Side-chain edits in a minibinder against a bacterial RNase H type-1 domain-containing protein

The target was a bacterial RNase H type-1 domain-containing protein, with the sequence: MNFTQKTLILNLFTDGGSRGNPGPAGYGFVVYDVTNPSTTDSAKEGLPADRHGAGIVLEKCGKYLGTQTNNQAEYEGLEAGVTWVLEHHPESELNIFMDSLLIVNQIKGVYRVKHPMLTPYHRRIMAILRQISKYSIQHVRREYNTVADSLANIAMDNKLIG

The starting design was a 64-residue minibinder: QNVFENVDLSNPEDRGEFVKMLVFFRAQPDNEEGEAIMDLLREQYGPELAAAIRREVEAAYRRQ

This is the structural model for those sequences.
Amino acid sequence: MNFTQKTLILNLFTDGGSRGNPGPAGYGFVVYDVTNPSTTDSAKEGLPADRHGAGIVLEKCGKYLGTQTNNQAEYEGLEAGVTWVLEHHPESELNIFMDSLLIVNQIKGVYRVKHPMLTPYHRRIMAILRQISKYSIQHVRREYNTVADSLANIAMDNKLIG
Amino acid sequence: QNVFENVDLSNPEDRGEFVKMLVFFRAQPDNEEGEAIMDLLREQYGPELAAAIRREVEAAYRRQ
């Protein structure tokens, strides 16, 4: 009767950005356990945005990065998020959501990553993802990525300037 | 396989993300990926939209 036990299913939302490009930068990520659908089946109704990932929050993180480009910050957040999942739940099925179309397409392999500042991130992230049981990645609009966005902004806002 | 998957170029946010992506490629020493995407834009959406997006990319590139 073991087939009634569900594989752990995680939704990871990440965001990164800078104020100026380059400029003061930060990232945020949040991990939701969405293995068990609610009684209202809210996970199937596209509710990640309405409920910021609809499920049980396993981790939230925001971090100030110093001076970086927007794309570096996006990659930093993605790397931090998938690293957390690898450390805690490598057996999971991981769904990744970002509001950066470029990064999503680079991870999907739609584009080769040739930029010297981004290639190391891409290489490390792909090595991490190969160690996770199963993953997907897709682009979402910013209105569906508000928790990660808030964590990034709080990290940049809370940076002690003095 | 489709660079336009889950992208609605009539939506301002989706178009903005698409333009930002093309600006990134435009800024690299070679713009091989950006030019390939522009060719696909012309094929799938026609030359007028492709030209409009190219103008948006150039304007945004000069402002970065």
């Amino acid at each position: 009767m073991n087939f009634t036990q569900k594989t752990l299913i995680l939704n990871l939302f990440t965001d990164g950005g800078s104020r100026g490009n380059p400029g003061p930068a930060g990232y945020g990520f949040v991990v939701y356990d969405v293995t068990n659908p609610s009684t209202t089946d809210s996970a199937k109704e596209g509710l990640p945005a309405d409920r910021h990932g609809a499920g049980i929050v396993l981790e939230k993180c925001g971090k100030y990065l110093g001076t970086q480009t927007n794309n570096q910050a996006e990659y930093e957040g993605l790397e931090a998020g998938v690293t957390w999942v690898l450390e805690h739940h490598p057996e999971s099925e991981l769904n990744i959501f970002m509001d950066s179309l470029l990064i999503v397409n680079q991870i999907k392999g739609v584009y080769r990553v040739k930029h010297p500042m981004l290639t190391p991130y891409h290489r490390r992230i792909m090595a991490i993802l190969r160690q996770i049981s199963k993953y997907s990645i897709q682009h979402v609009r910013r209105e569906y990525n508000t928790v990660a966005d808030s964590l990034a902004n709080i990290a940049m806002d809370n940076k002690l300037i003095g | 396989q489709n660079v336009f998957e889950n992208v609605d170029l009539s939506n301002p946010e989706d178009r903005g993300e698409f333009v930002k992506m093309l600006v990134f490629f435009r800024a690299q020493p070679d713009n091989e990926e950006g030019e390939a995407i522009m060719d696909l834009l012309r094929e799938q959406y026609g030359p007028e939209l492709a030209a409009a997006i190219r103008r948006e990319v150039e304007a945004a590139y000069r402002r970065q």

All structures and binding effects described here were predicted by computation, and none was measured.

Trial 1 applied M21W + Q28Y + E33I to the starting binder, and predicted affinity was far lower. M21, in the binder's first helix, had rested against target L101, L102 and Y111. The binder's loop residue Q28 had only grazed target K114 and H115, while E33, in its second helix, had leaned on target Y111. The variant could not be placed reliably on the target. Tryptophan may have been too bulky, but the three effects could not be separated. The starting design remained the running best.

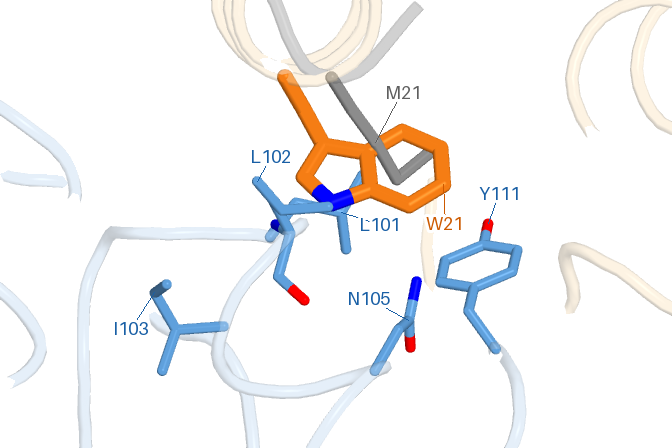
M21W is laid onto the earlier design's pose near target L101, L102 and Y111, with the old side chain gray, the new one orange and target residues blue. Throughout, dashed lines are the polar contacts of just the one model drawn; a bond that most other predictions lack is treated as absent in the text.

Trial 2 combined M21L + F25M + E32Q and was far inferior by the score. Binder F25, one helical turn from M21, had shared its contacts with target L102 and Y111, and E32, in the binder's second helix, had formed a salt bridge with target K114. Although the edits looked conservative, they removed both an aromatic ring and a negative charge. With no dependable model of the complex, it was unclear which change mattered, and none was kept.

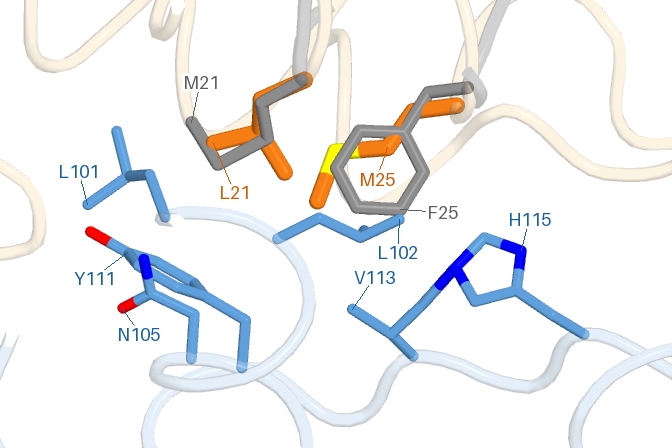
M21L and F25M are shown with target L101, L102, Y111 and H115.

In trial 3, V7F + N11D + E17N gave a binder predicted to bind much more weakly. The binder's loop residues V7 and N11 had touched target L101 and R141, respectively. E17, in its first helix, had made a hydrogen bond to the backbone of target L101 and a salt bridge with target R142. The shorter, neutral asparagine probably could not do both jobs, although the new contacts were uncertain and the loop edits may have contributed.

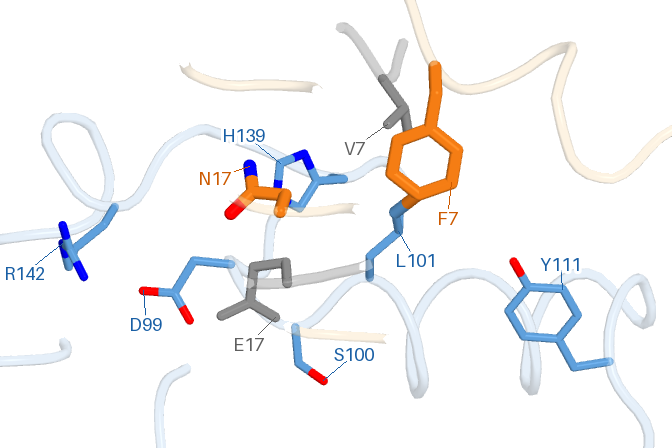
E17N and V7F are shown near target S100, L101, Y111 and R142.

Trial 4 tested D8A + M21Q + E33L, and predicted affinity fell far below that of the running best. The binder's loop residue D8 had made only glancing contact with target R141, whereas M21 and E33 had both met target Y111. No reliable binding arrangement emerged. A polar amide beside target L101 and L102 was one plausible cost, since burying such a group without hydrogen-bond partners is unfavorable.

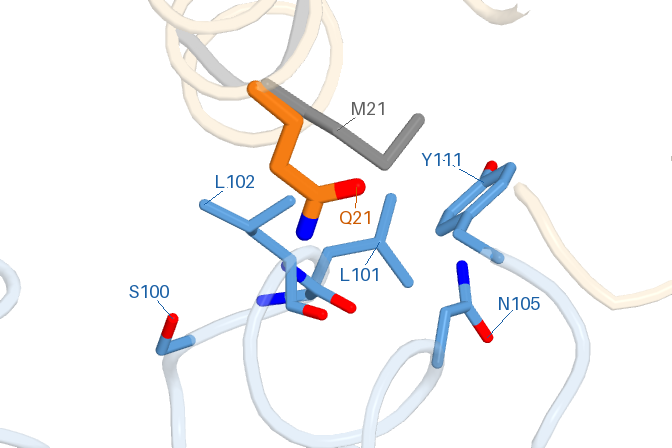
M21Q is overlaid on the earlier design's pose beside target L101, L102 and Y111.

Trial 5 made the single edit F25K, which was far inferior by the score. The phenylalanine had lain against target L102 and Y111, and the lysine variant had no well-defined position on the target. This suggested that the leucine and tyrosine surface needed a nonpolar partner and was poorly served by a flexible, charged one.

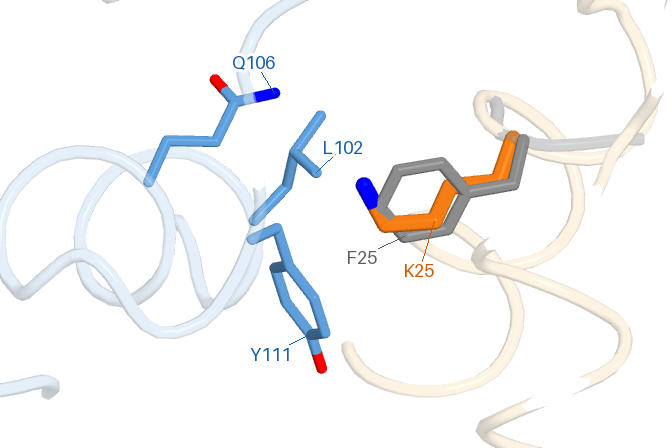
F25K is overlaid on the earlier design's pose with target L102, Q106 and Y111.

With F24Q, in trial 6, the binder was predicted to bind more weakly. F24, in its first helix, had contacted target L102, H115 and L118. The model could not place the variant with confidence, but glutamine presumably offered too little nonpolar surface to replace the ring. The starting design was still the running best.

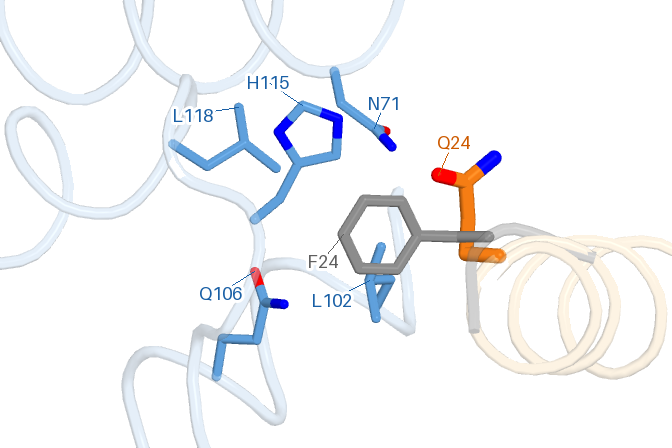
F24Q is shown with target L102, H115 and L118.

Trial 7 introduced E13Q, and predicted affinity was essentially unchanged. E13, early in the binder's first helix, had lain along target R141 and R142, making both a salt bridge with R142 and a hydrogen bond to its backbone. Glutamine lost the packing and the salt bridge, but kept the backbone bond and added a hydrogen bond to target E143. The gains and losses apparently balanced, and the edit was not carried forward.

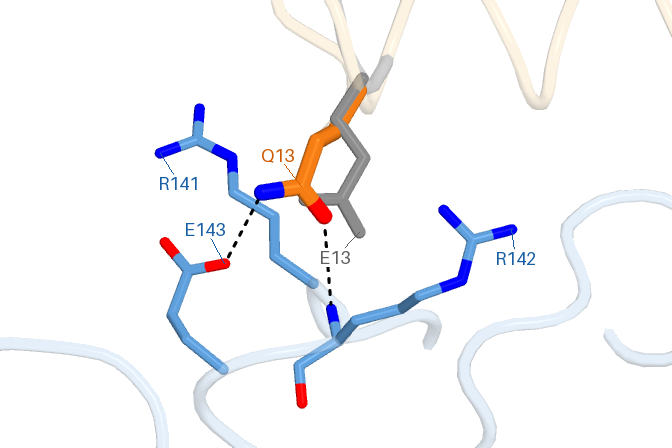
E13Q is shown beside target R141, R142 and E143.

Trial 8 tested M21A, which was superior by the score. Where methionine had reached target L101, L102 and Y111, alanine touched only L102. Elsewhere, binder V3 gained contact with target V110 and binder E17 settled against target L101, while the salt bridge from binder E5 to target K108 was lost. The smaller side chain, which also suits a helix well, may have let the surrounding surfaces fit more closely. The M21A design became the running best.

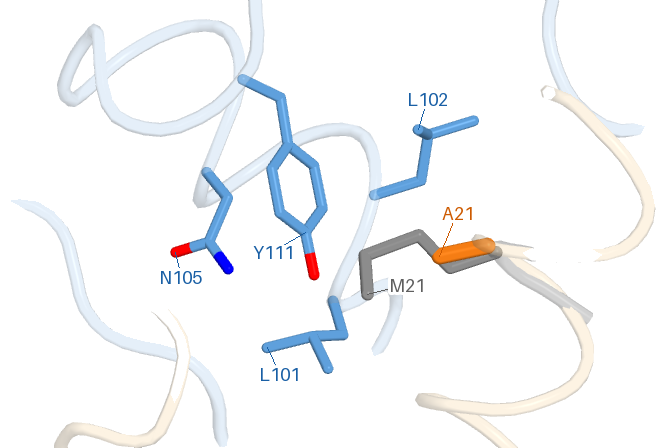
M21A is shown with target L101, L102, N105 and Y111.

Trial 9 added E5R + E32K + E33N to that design, and predicted affinity was much lower. In the running best, binder E5 and E32 only brushed target K108 and K114, respectively, and binder E33 made a hydrogen bond to the backbone of target R112. The variant's contacts could not be established. Removing three negative charges and adding two positive ones opposite these basic residues probably caused repulsion, though no single edit could be blamed.

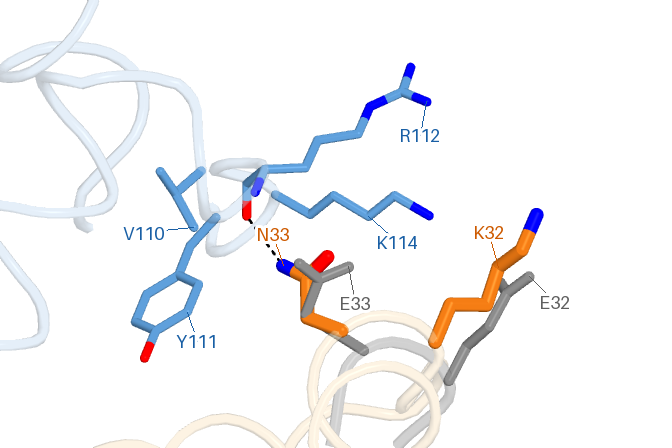
E33N and E32K are shown near target Y111, R112 and K114.

Trial 10 made E33K alone, and the variant was predicted to bind far more weakly. The glutamate had bonded to the backbone of target R112, whereas lysine yielded no trustworthy complex. Lysine's side chain cannot accept a hydrogen bond, and it would bring positive charge toward target R112 and K114. Either property could have accounted for the result.

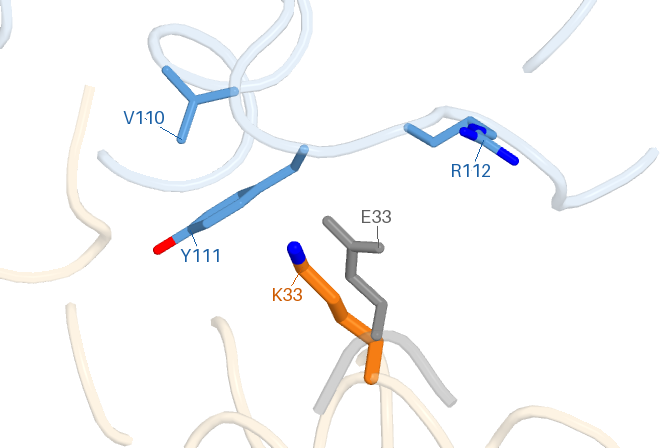
E33K is shown with target V110, Y111 and R112.

In trial 11, E13P was far inferior by the score. The glutamate had rested on target R141 and R142 and bonded to the R142 backbone, and the proline variant could not be positioned reliably. Unlike the glutamine tolerated earlier, proline has no side-chain group for that bond, and it may also have distorted the binder's first helix. The running best still carried only M21A.

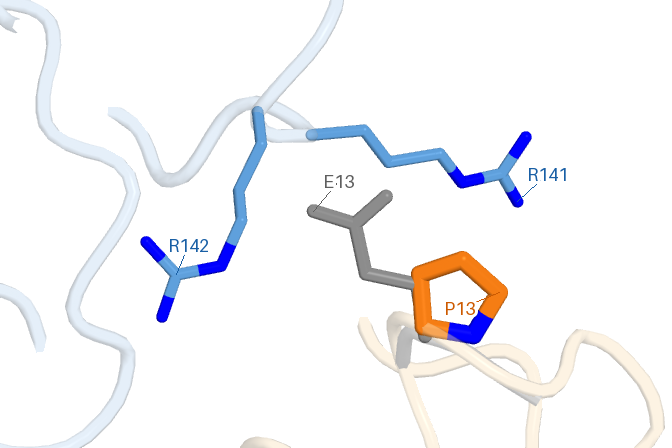
E13P is overlaid on the earlier design's pose beside target R141 and R142.

Trial 12 introduced E33Q, and predicted affinity was much higher. Glutamine preserved the hydrogen bond to the backbone of target R112 and also fitted against target Y111 and R112. Negative charge was evidently unnecessary here, despite the basic surroundings. A neutral amide of the same length probably kept the bonding geometry while being easier to bury. The M21A + E33Q design became the running best.

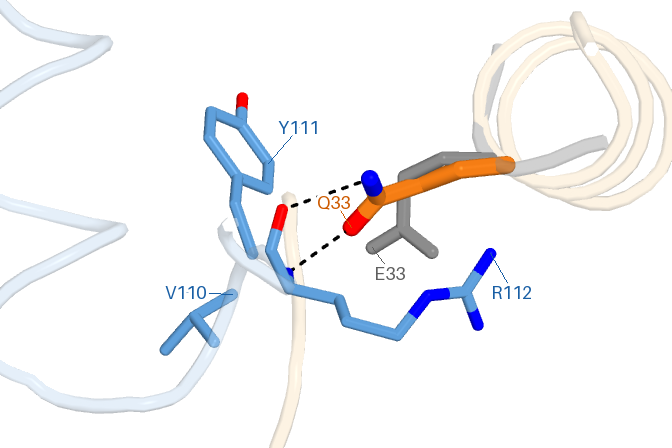
E33Q is shown with target V110, Y111 and R112.

Trial 13 combined V7W + E13D + E17Y, and the binder was predicted to bind much more weakly. Binder V7 and E17 had both contacted target L101, and binder E13 and E17 had bonded to the backbones of target R142 and L101, respectively. No credible arrangement was found for the variant. Aspartate may have been too short for its bond, or the two aromatic side chains may have crowded L101. The edits were dropped.

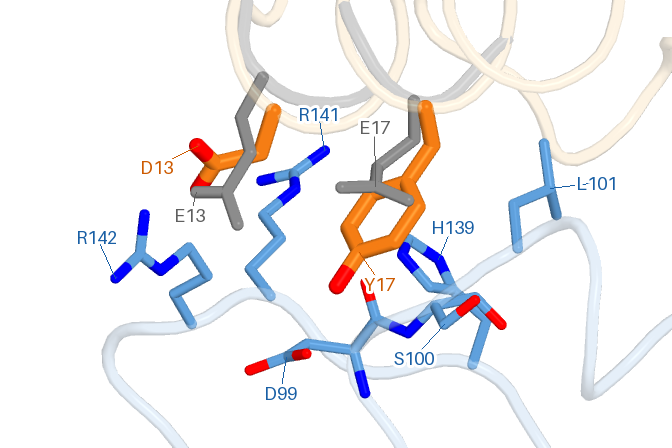
E17Y and E13D are overlaid on the earlier design's pose near target S100, L101, R141 and R142.

Trial 14, A21F, was far inferior to the running best by the score. The alanine had by then been in contact with both target L102 and Y111, while the phenylalanine variant's placement was uncertain. Together with the gain from shortening methionine, this suggested that space at binder position 21 was limited, even for a side chain as hydrophobic as its surroundings.

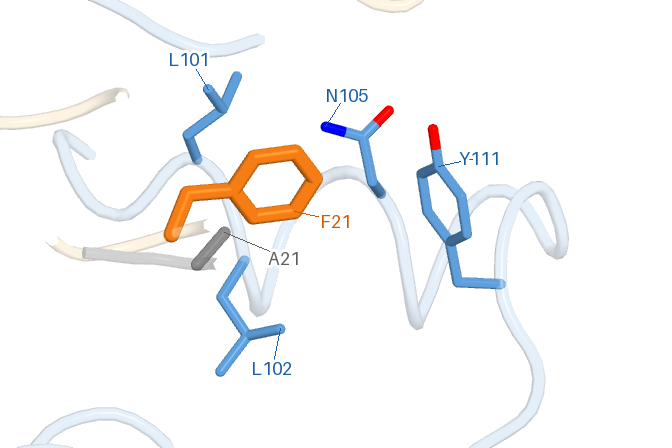
A21F is shown with target L101, L102, N105 and Y111.

In trial 15, A51Q left predicted affinity about the same. This position lay in the binder's third helix, and neither residue made a persistent contact with the target, which probably explained the lack of effect. Alanine was retained.

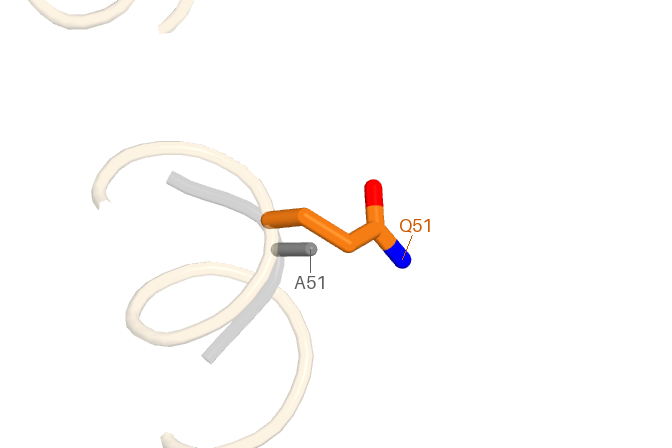
A51Q is shown with no target residue close enough to be drawn.

Trial 16 applied N11H + F18V + I37T, and the variant was predicted to bind more tightly. In the binder's loop, H11 kept asparagine's contact with target R141 and added a hydrogen bond to it. In the first helix, V18 only skimmed target L101, on which F18 had rested. In the second, T37 replaced isoleucine's nonpolar contact with target Y111 by a hydrogen bond. Binder V3 also gained a backbone hydrogen bond to target N105, while binder A21 lost contact with Y111. The new polar bonds may have outweighed the lost packing, but no edit was tested alone. All three entered the running best.

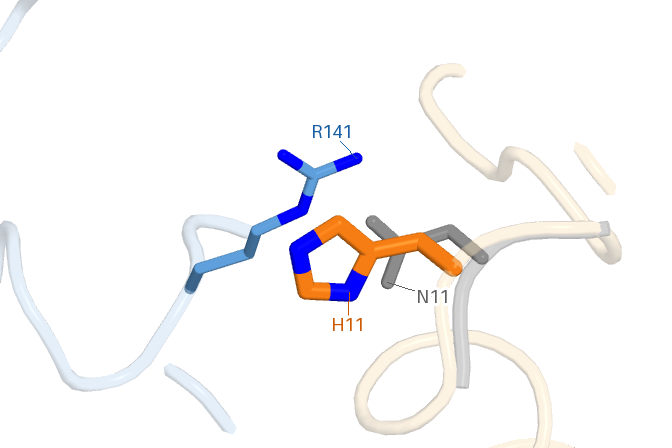
N11H is shown beside target R141.

Trial 17 made F24I, and predicted affinity was far lower. Phenylalanine had spanned target L102, H115 and L118, whereas isoleucine scarcely reached target N71 and L102. Binder Q28 gained contact with target K114, but binder H11 lost its hydrogen bond to target R141. Since both glutamine and isoleucine had fared poorly here, the site appeared to need the reach and flat face of the ring, beyond simple hydrophobicity.

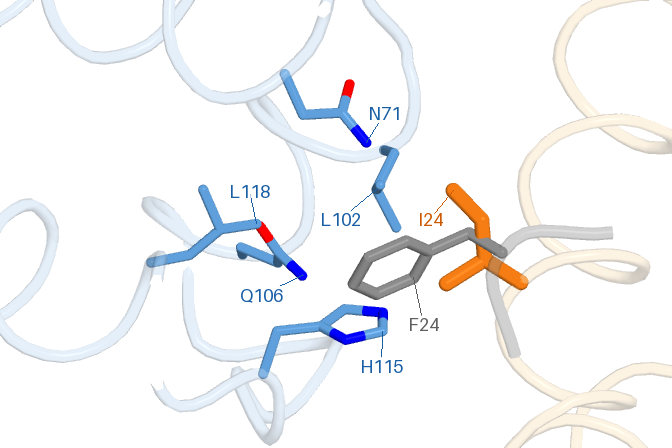
F24I is shown with target N71, L102, H115 and L118.

In trial 18, F25V was far inferior by the score. Valine still touched target Y111 but no longer lay against target L102. The hydrogen bond from binder H11 to target R141 and the salt bridge from binder E32 to target K114 also disappeared. The short side chain apparently could not bridge the two target residues, and the wider interface may have shifted as a result. F25 was retained.

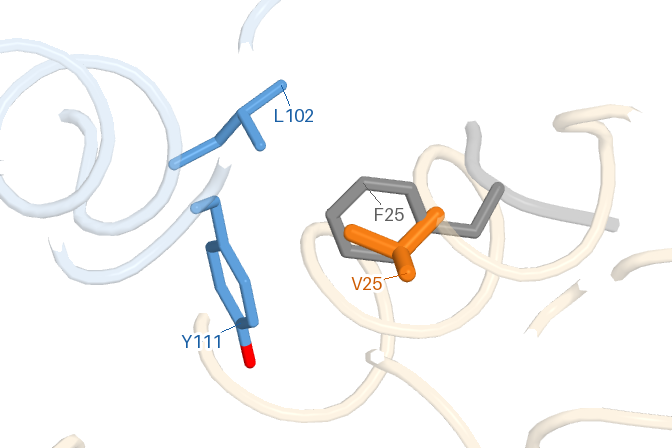
F25V is shown with target L102 and Y111.

The best design overall came from trial 16. It carried N11H + F18V + M21A + E33Q + I37T, had a confidently modelled interface and was predicted to bind far more tightly than the start. Its sequence was: QNVFENVDLSHPEDRGEVVKALVFFRAQPDNEQGEATMDLLREQYGPELAAAIRREVEAAYRRQ

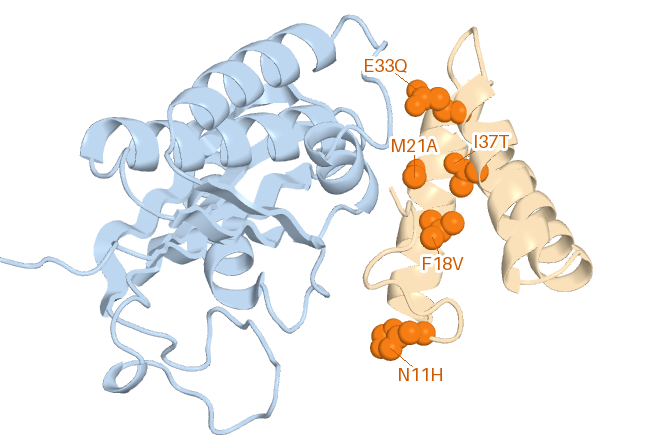
The whole final complex is shown with the target pale blue, the binder pale orange and the side chains that differ from the start as orange spheres.

The predictions favored a binder that covered the target's nonpolar patch with two phenylalanines: F24 against target L102, H115 and L118, and F25 against target L102 and Y111. Beside them, they favored a small residue at binder position 21, with binder V3 on target V110 and Y111 and binder V7 on target L101.

Around that core, the predictions favored polar side chains long enough to reach the target's backbone: glutamate or glutamine at binder position 13 for R142, glutamate at 17 for L101, and above all glutamine at 33 for R112. Binder H11 and T37 supplied hydrogen bonds to target R141 and Y111, although these positions, like 17, were edited only in combinations. Acidic binder residues met the target's basic rim, pairing E5 with K108, D14 with R141, D30 with K114, and E32 with R112 and K114. The changes to avoid were bulk at binder position 21, loss of either ring at 24 or 25, proline at 13, and positive charge facing target R112 and K114.